Mutations in a minibinder against a Brevibacillus protein

The target was the BclA C-terminal domain-containing protein from Brevibacillus.

Target sequence: MLGGADIPFSSNETLNGATHLPGTATIIVSDSGDYQIDYSINYTNAMIGGMVSVTINGAPEASTPIVLPMGEVTGTTLLNLTAGDVITLRNTFPAPLSLALAPTKGARMDITKKN

Starting binder sequence: DDTINVEYDQAKALANLRELMERKGITDPDIIRRVDELKAKAPEYVADLRYELEKSGDFEEALAAIRAVINQ

Predicted structure:
Amino acid sequence: MLGGADIPFSSNETLNGATHLPGTATIIVSDSGDYQIDYSINYTNAMIGGMVSVTINGAPEASTPIVLPMGEVTGTTLLNLTAGDVITLRNTFPAPLSLALAPTKGARMDITKKN
Amino acid sequence: DDTINVEYDQAKALANLRELMERKGITDPDIIRRVDELKAKAPEYVADLRYELEKSGDFEEALAAIRAVINQ
Repeated sequence: MLGGADIPFSSNETLNGATHLPGTATIIVSDSGDYQIDYSINYTNAMIGGMVSVTINGAPEASTPIVLPMGEVTGTTLLNLTAGDVITLRNTFPAPLSLALAPTKGARMDITKKN
Repeated sequence: DDTINVEYDQAKALANLRELMERKGITDPDIIRRVDELKAKAPEYVADLRYELEKSGDFEEALAAIRAVINQ
């Protein structure tokens, strides 16, 4: 992924309470509330000192630094969201981040409404 | 309550790239052929192609952005 690019999630399994078109980067929540967001990226090449972020309406709200040149970066956050909010997973560092190839999943995001 | 799950799975990304192109109005057979060549020769850039196509809707702009990275 180029710097500043959002992960274009290619599939979804459960969408109760959100909208996502496969191939797009954006998840739009349908209901206001507190959401736990668990995210991971499996990558084969990245600059140490890089960063991945969960963005809400384009604003980074949670970030995890990249501390290894390859492997997995993970994070979790709890955010109060409003109906219509747009969630993305972004490479927030200007250097490229190479997603893992099949059969390894390159990225995943799990969004759980807590209340 | 239910958990929403989204993934980037390269195999599914390769399989449904044509659907994205159709949504963006990209139906030129020559462009479709060039995309199929990219999928075969450089599958590691499929994620970047998908993101840039979603953003711009223009294959040549998307390809130019990816080529700048490839040709480092």

Every structure and binding outcome here was computed, and none was measured.

Round 1. Predicted affinity for the target after Y51H: reduced. Tyr51, in the binder's third helix, had rested against target Met1, Ala5 and Asp6. With histidine there, the complex could not be modelled reliably. The smaller, more polar ring may have covered the target's N-terminal loop less well. Tyr51 was kept.

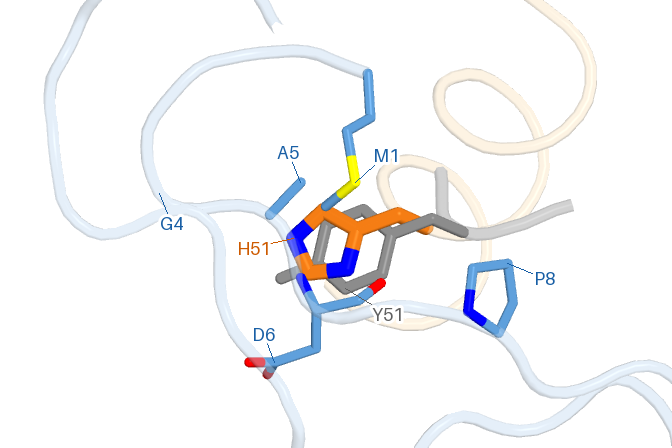
Y51H near target Met1, Ala5 and Asp6, with the old side chain in gray, the new one in orange and target residues in blue. Each close-up shows one of several predicted models, with close polar atoms joined by dashes; the text follows the consensus of the predictions, so the two can differ.

Round 2. In the A11I variant, modelled recognition of the target was essentially intact. Ala11, in the binder's first helix, had only grazed target Ala102, whereas isoleucine sat against it. Other contacts dropped away, including a hydrogen bond from binder Asn5 to target Thr14, perhaps offsetting the extra packing. The mutation was not kept.

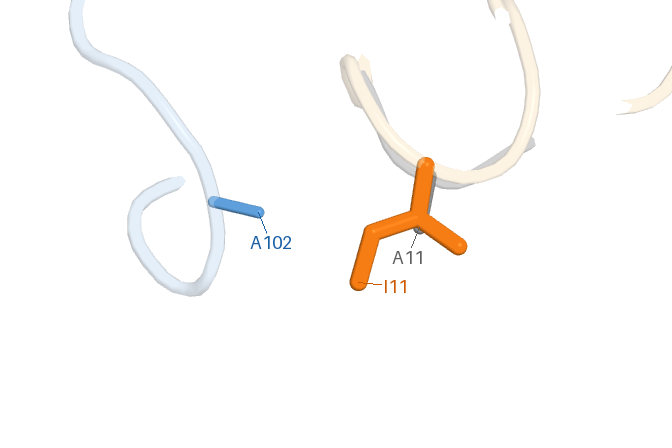
A11I beside target Ala102.

Round 3. The D48V+Y51W variant showed reduced predicted binding. In the binder's third helix, Asp48 had touched target Met1 and hydrogen-bonded to the backbone of Leu2, while Tyr51 covered the same loop. The variant had no dependable placement. A valine side chain cannot form that bond, and tryptophan may have been too bulky, but their effects could not be separated. Both were discarded.

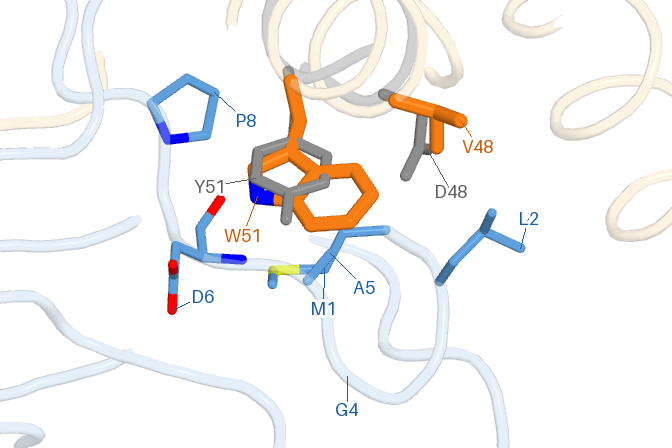
D48V+Y51W near target Met1, Leu2, Ala5 and Asp6.

Round 4. For T3S, computed binding improved relative to the best design so far. Thr3, in the binder's strand, had hydrogen-bonded to target Thr112. Serine instead made a backbone-to-backbone bond with target Asn16. Binder Asn16 gained contacts with target Ser10 and Gly23, and binder Arg50 bonded to the Gly23 backbone, although binder Ile4 lost target Leu15. Removing the methyl group may have let the strand settle differently. T3S was carried forward.

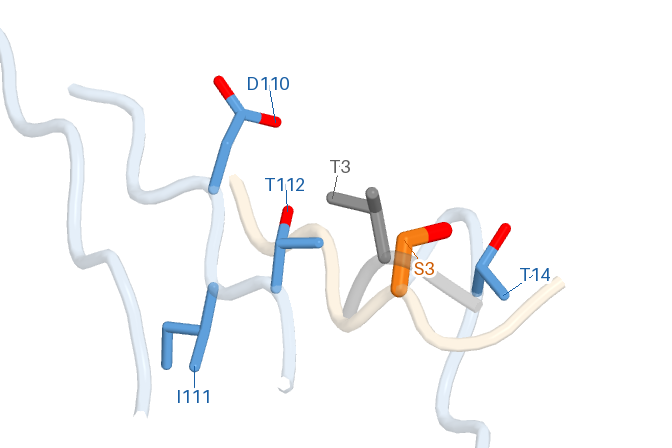
T3S near target Thr14, Asp110, Ile111 and Thr112.

Round 5. Predicted affinity after D1E+E7A: greatly reduced. At the binder's N-terminus, Asp1 had made a backbone hydrogen bond to target Asn16, which glutamate hardly reached. In the strand, Ala7 preserved backbone pairing with target Ser10 and Ser11 but lost the packing and salt bridge that Glu7 had made with target Arg108. Shortening this side chain was a plausible cause, though neither mutation was tried alone. Both were dropped.

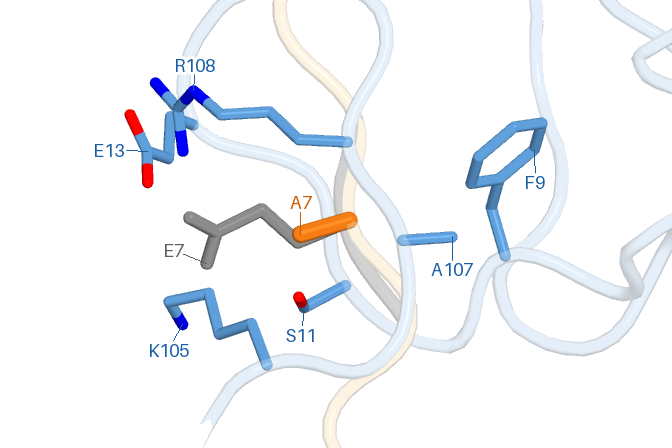
E7A near target Ser11, Glu13, Lys105 and Arg108.

Round 6. In the E7Y variant, predicted recognition was about the same. Tyrosine kept the backbone pairing and lay against target Ser11, Glu13, Lys105 and Arg108. The salt bridge to Arg108 disappeared, as did one from binder Asp9 to target Lys105. Broader packing and relief of the repulsion from target Glu13 may have compensated, suggesting that position 7 did not strictly need a charge. Glu7 stayed.

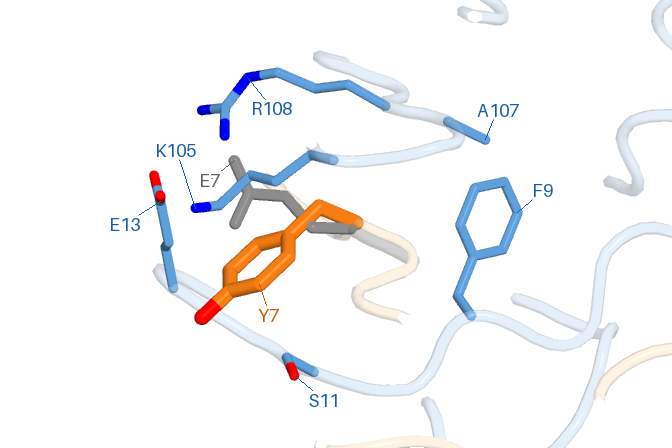
E7Y near target Ser11, Glu13, Lys105 and Arg108.

Round 7. The N5Q variant showed improved modelled binding. Asn5, in the binder's strand, had paired with the backbone of target Glu13 and Thr14 and made further hydrogen bonds to Thr14 and Asp110. Glutamine kept those bonds except the one to Asp110, and leaned against Thr14 in place of Glu13. Binder Asp2 also gained contact with target Gly17, while approaching the like-charged Asp31. The longer amide may have fitted better, but these mixed changes did not settle why. N5Q joined T3S.

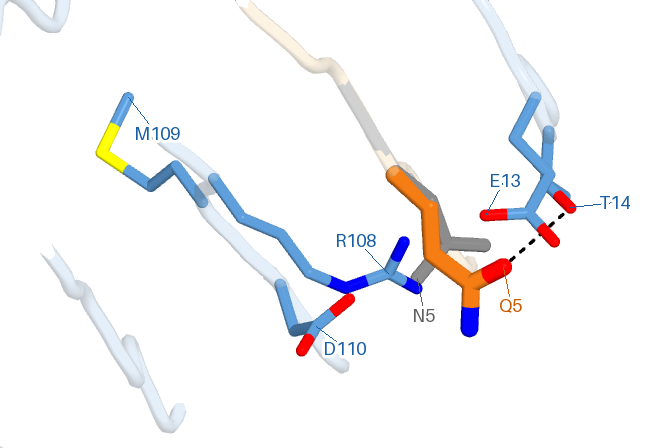
N5Q near target Glu13, Thr14 and Asp110.

Round 8. For S3L, predicted binding deteriorated relative to the best design so far. Leucine retained serine's backbone bond with target Asn16 and added contact with target Thr14, so the contacts did not explain the decline. Together with round 4, the result suggested that this strand position preferred a small side chain. Ser3 was retained.

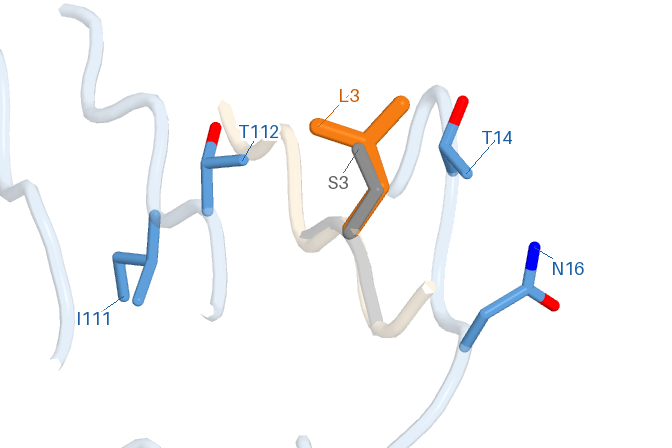
S3L near target Thr14, Asn16 and Thr112.

Round 9. Computed affinity after Q10E: improved. Like glutamine, glutamate in the binder's first helix lay against target Leu101, but it added a hydrogen bond to the backbone of Ala102. Bonds also formed from binder Asn16 to the target Ser10 backbone and from binder Tyr51 to target Asp6. The Ala102 and Ser10 bonds had existed in the starting design, and the carboxylate, a strong hydrogen-bond acceptor, may have helped restore them. Q10E was carried forward.

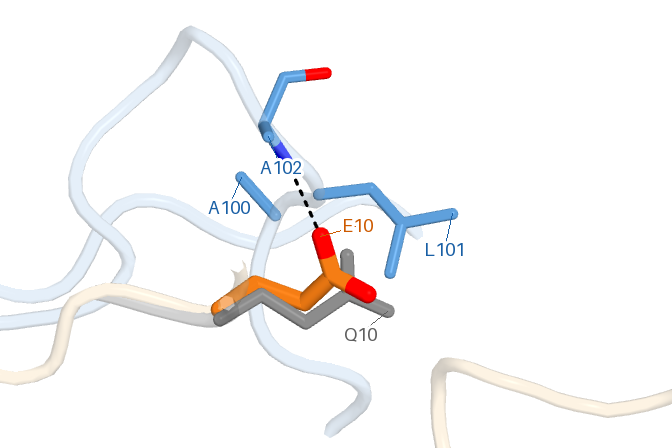
Q10E near target Ala100, Leu101 and Ala102.

Round 10. In the D9W+D48F variant, predicted recognition was far poorer. Asp9, in the loop after the binder's strand, had formed a salt bridge with target Lys105, and binder Asp48 had bonded to the target Leu2 backbone. No reliable bound arrangement emerged. Replacing small carboxylates with large aromatics probably removed both interactions and may have caused crowding, with each mutation's share unknown. Neither was kept.

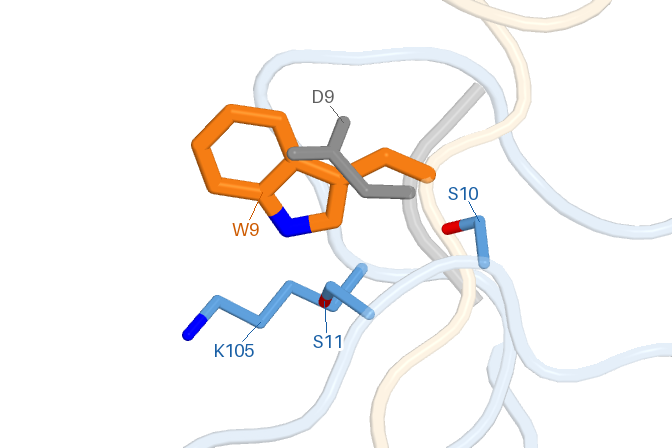
D9W near target Ser10, Ser11 and Lys105.

Round 11. The E44Q+R50P variant showed sharply reduced predicted binding. Both positions lay in the binder's third helix, where residue 44 made only glancing target contact before and after. Proline exchanged Arg50's bond to the target Gly23 backbone for contact with target Pro8, and neighbouring binder Tyr51 switched its hydrogen bond from target Asp6 to Gly4. Proline lacks a backbone amide hydrogen and may have distorted the helix, although it was not tested alone. The pair was discarded.

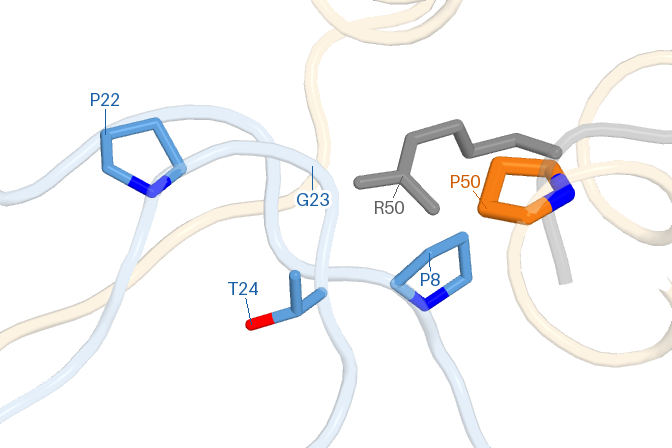
R50P near target Pro8, Pro22, Gly23 and Thr24.

Round 12. For A47E, modelled binding deteriorated greatly relative to the best design so far. Ala47, in the binder's third helix, had sat against target Pro8, and the variant could not be placed with confidence. A longer, charged side chain probably fitted poorly where a methyl group had met the nonpolar ring. Ala47 stayed.

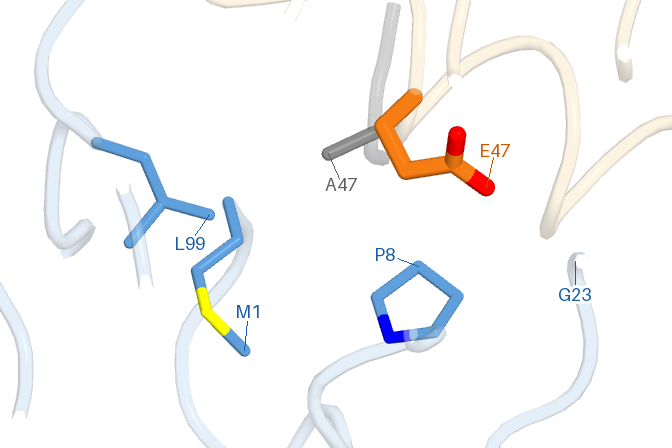
A47E near target Met1, Pro8, Gly23 and Leu99.

Round 13. Predicted affinity after D2N: essentially unchanged. Asp2, just before the binder's strand, had lain near the negative charge of target Asp31. Asparagine turned that repulsion into a hydrogen bond and kept the backbone pairing with target Lys113, but lost contact with target Asn16. The trade apparently brought little net benefit, and Asp2 remained.

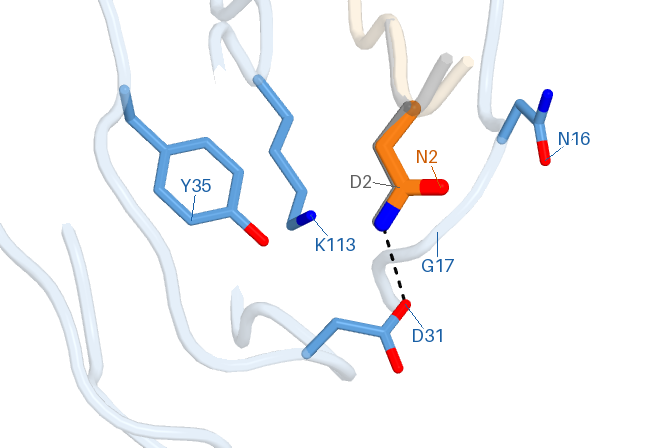
D2N near target Asn16, Gly17, Asp31 and Lys113.

Round 14. In the D2N+Y8R variant, computed recognition was far poorer. Tyr8, at the end of the binder's strand, had nestled among target Ile7, Pro8, Leu99 and Ala107 and paired with the backbone of Gly106 and Ala107. The variant gave no trustworthy complex. Since D2N alone had been neutral, Y8R was the likely cause, presumably because it put a flexible, charged side chain on a nonpolar patch. Both mutations were dropped.

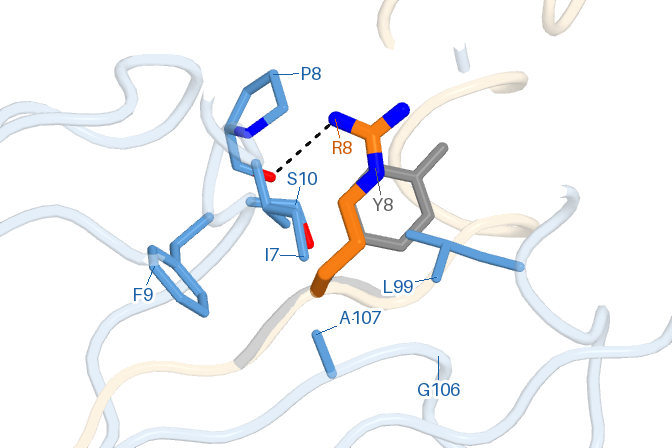
Y8R near target Ile7, Pro8, Leu99 and Ala107.

Round 15. The K12E variant showed roughly unchanged predicted binding. Lys12, in the binder's first helix, had only brushed target Ser10 and Ser11, whereas glutamate hydrogen-bonded to both. Such bonds compete with water, which may explain why they added little. The mutation was not kept.

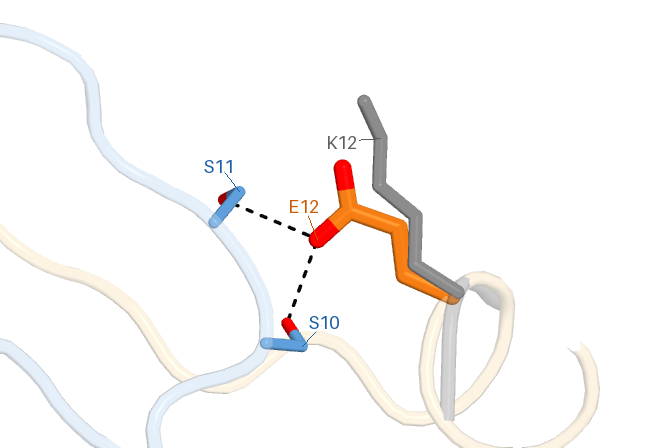
K12E beside target Ser10 and Ser11.

Round 16. For V35A+R50L, predicted binding improved relative to the best design so far. Residue 35, in the binder's second helix, had no consistent target contact in either form. Leu50 gave up arginine's contacts with target Gly23 and settled against target Pro8. Binder Val6 and Arg23 gained contacts with target Asn12 and Leu21, respectively, while binder Tyr8 and Tyr51 lost some of theirs. Proline at position 50 had also reached Pro8, but leucine may have supplied that nonpolar contact without straining the helix. A contribution from V35A could not be excluded, and both were kept.

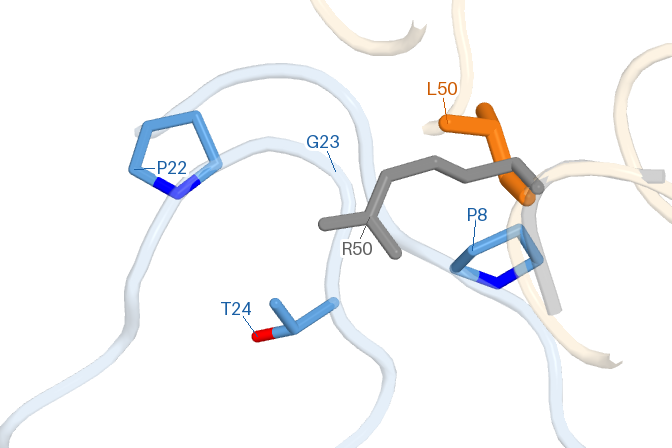
R50L near target Pro8, Pro22, Gly23 and Thr24.

The overall best design carried T3S+N5Q+Q10E+V35A+R50L. Its interface was modelled with confidence, and its predicted binding was far better than that of the starting design.

Final binder sequence: DDSIQVEYDEAKALANLRELMERKGITDPDIIRRADELKAKAPEYVADLLYELEKSGDFEEALAAIRAVINQ

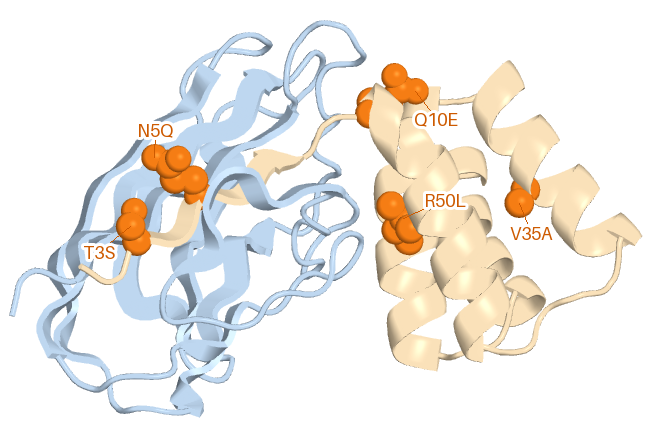
The whole final complex, with the target in pale blue, the binder in pale orange and the side chains that differ from the start as orange spheres.

The predictions favored a binder whose residues 2 to 8 paired with the target's backbone. Along this stretch they preferred a small serine at 3, glutamine over asparagine at 5, glutamate or tyrosine at 7 to reach target Lys105 and Arg108, and an aromatic tyrosine at 8 against target Pro8 and Leu99. Binder Ile4 and Val6 supplied nonpolar packing but were never varied. Just past the strand, the favored design had carboxylates at 9 and 10, facing target Lys105 and the Ala102 backbone. In its third helix, a small Ala47 and a nonpolar Leu50 met target Pro8, while Asp48 and Tyr51 held the target's N-terminal loop.

The predictions disfavored leucine at binder position 3, arginine at 8, glutamate at 47 and histidine at 51. They also disfavored paired mutations that included alanine at 7, proline at 50, or hydrophobic replacements for Asp9 and Asp48. Extra contacts at binder positions 2, 11 and 12 brought no predicted gain.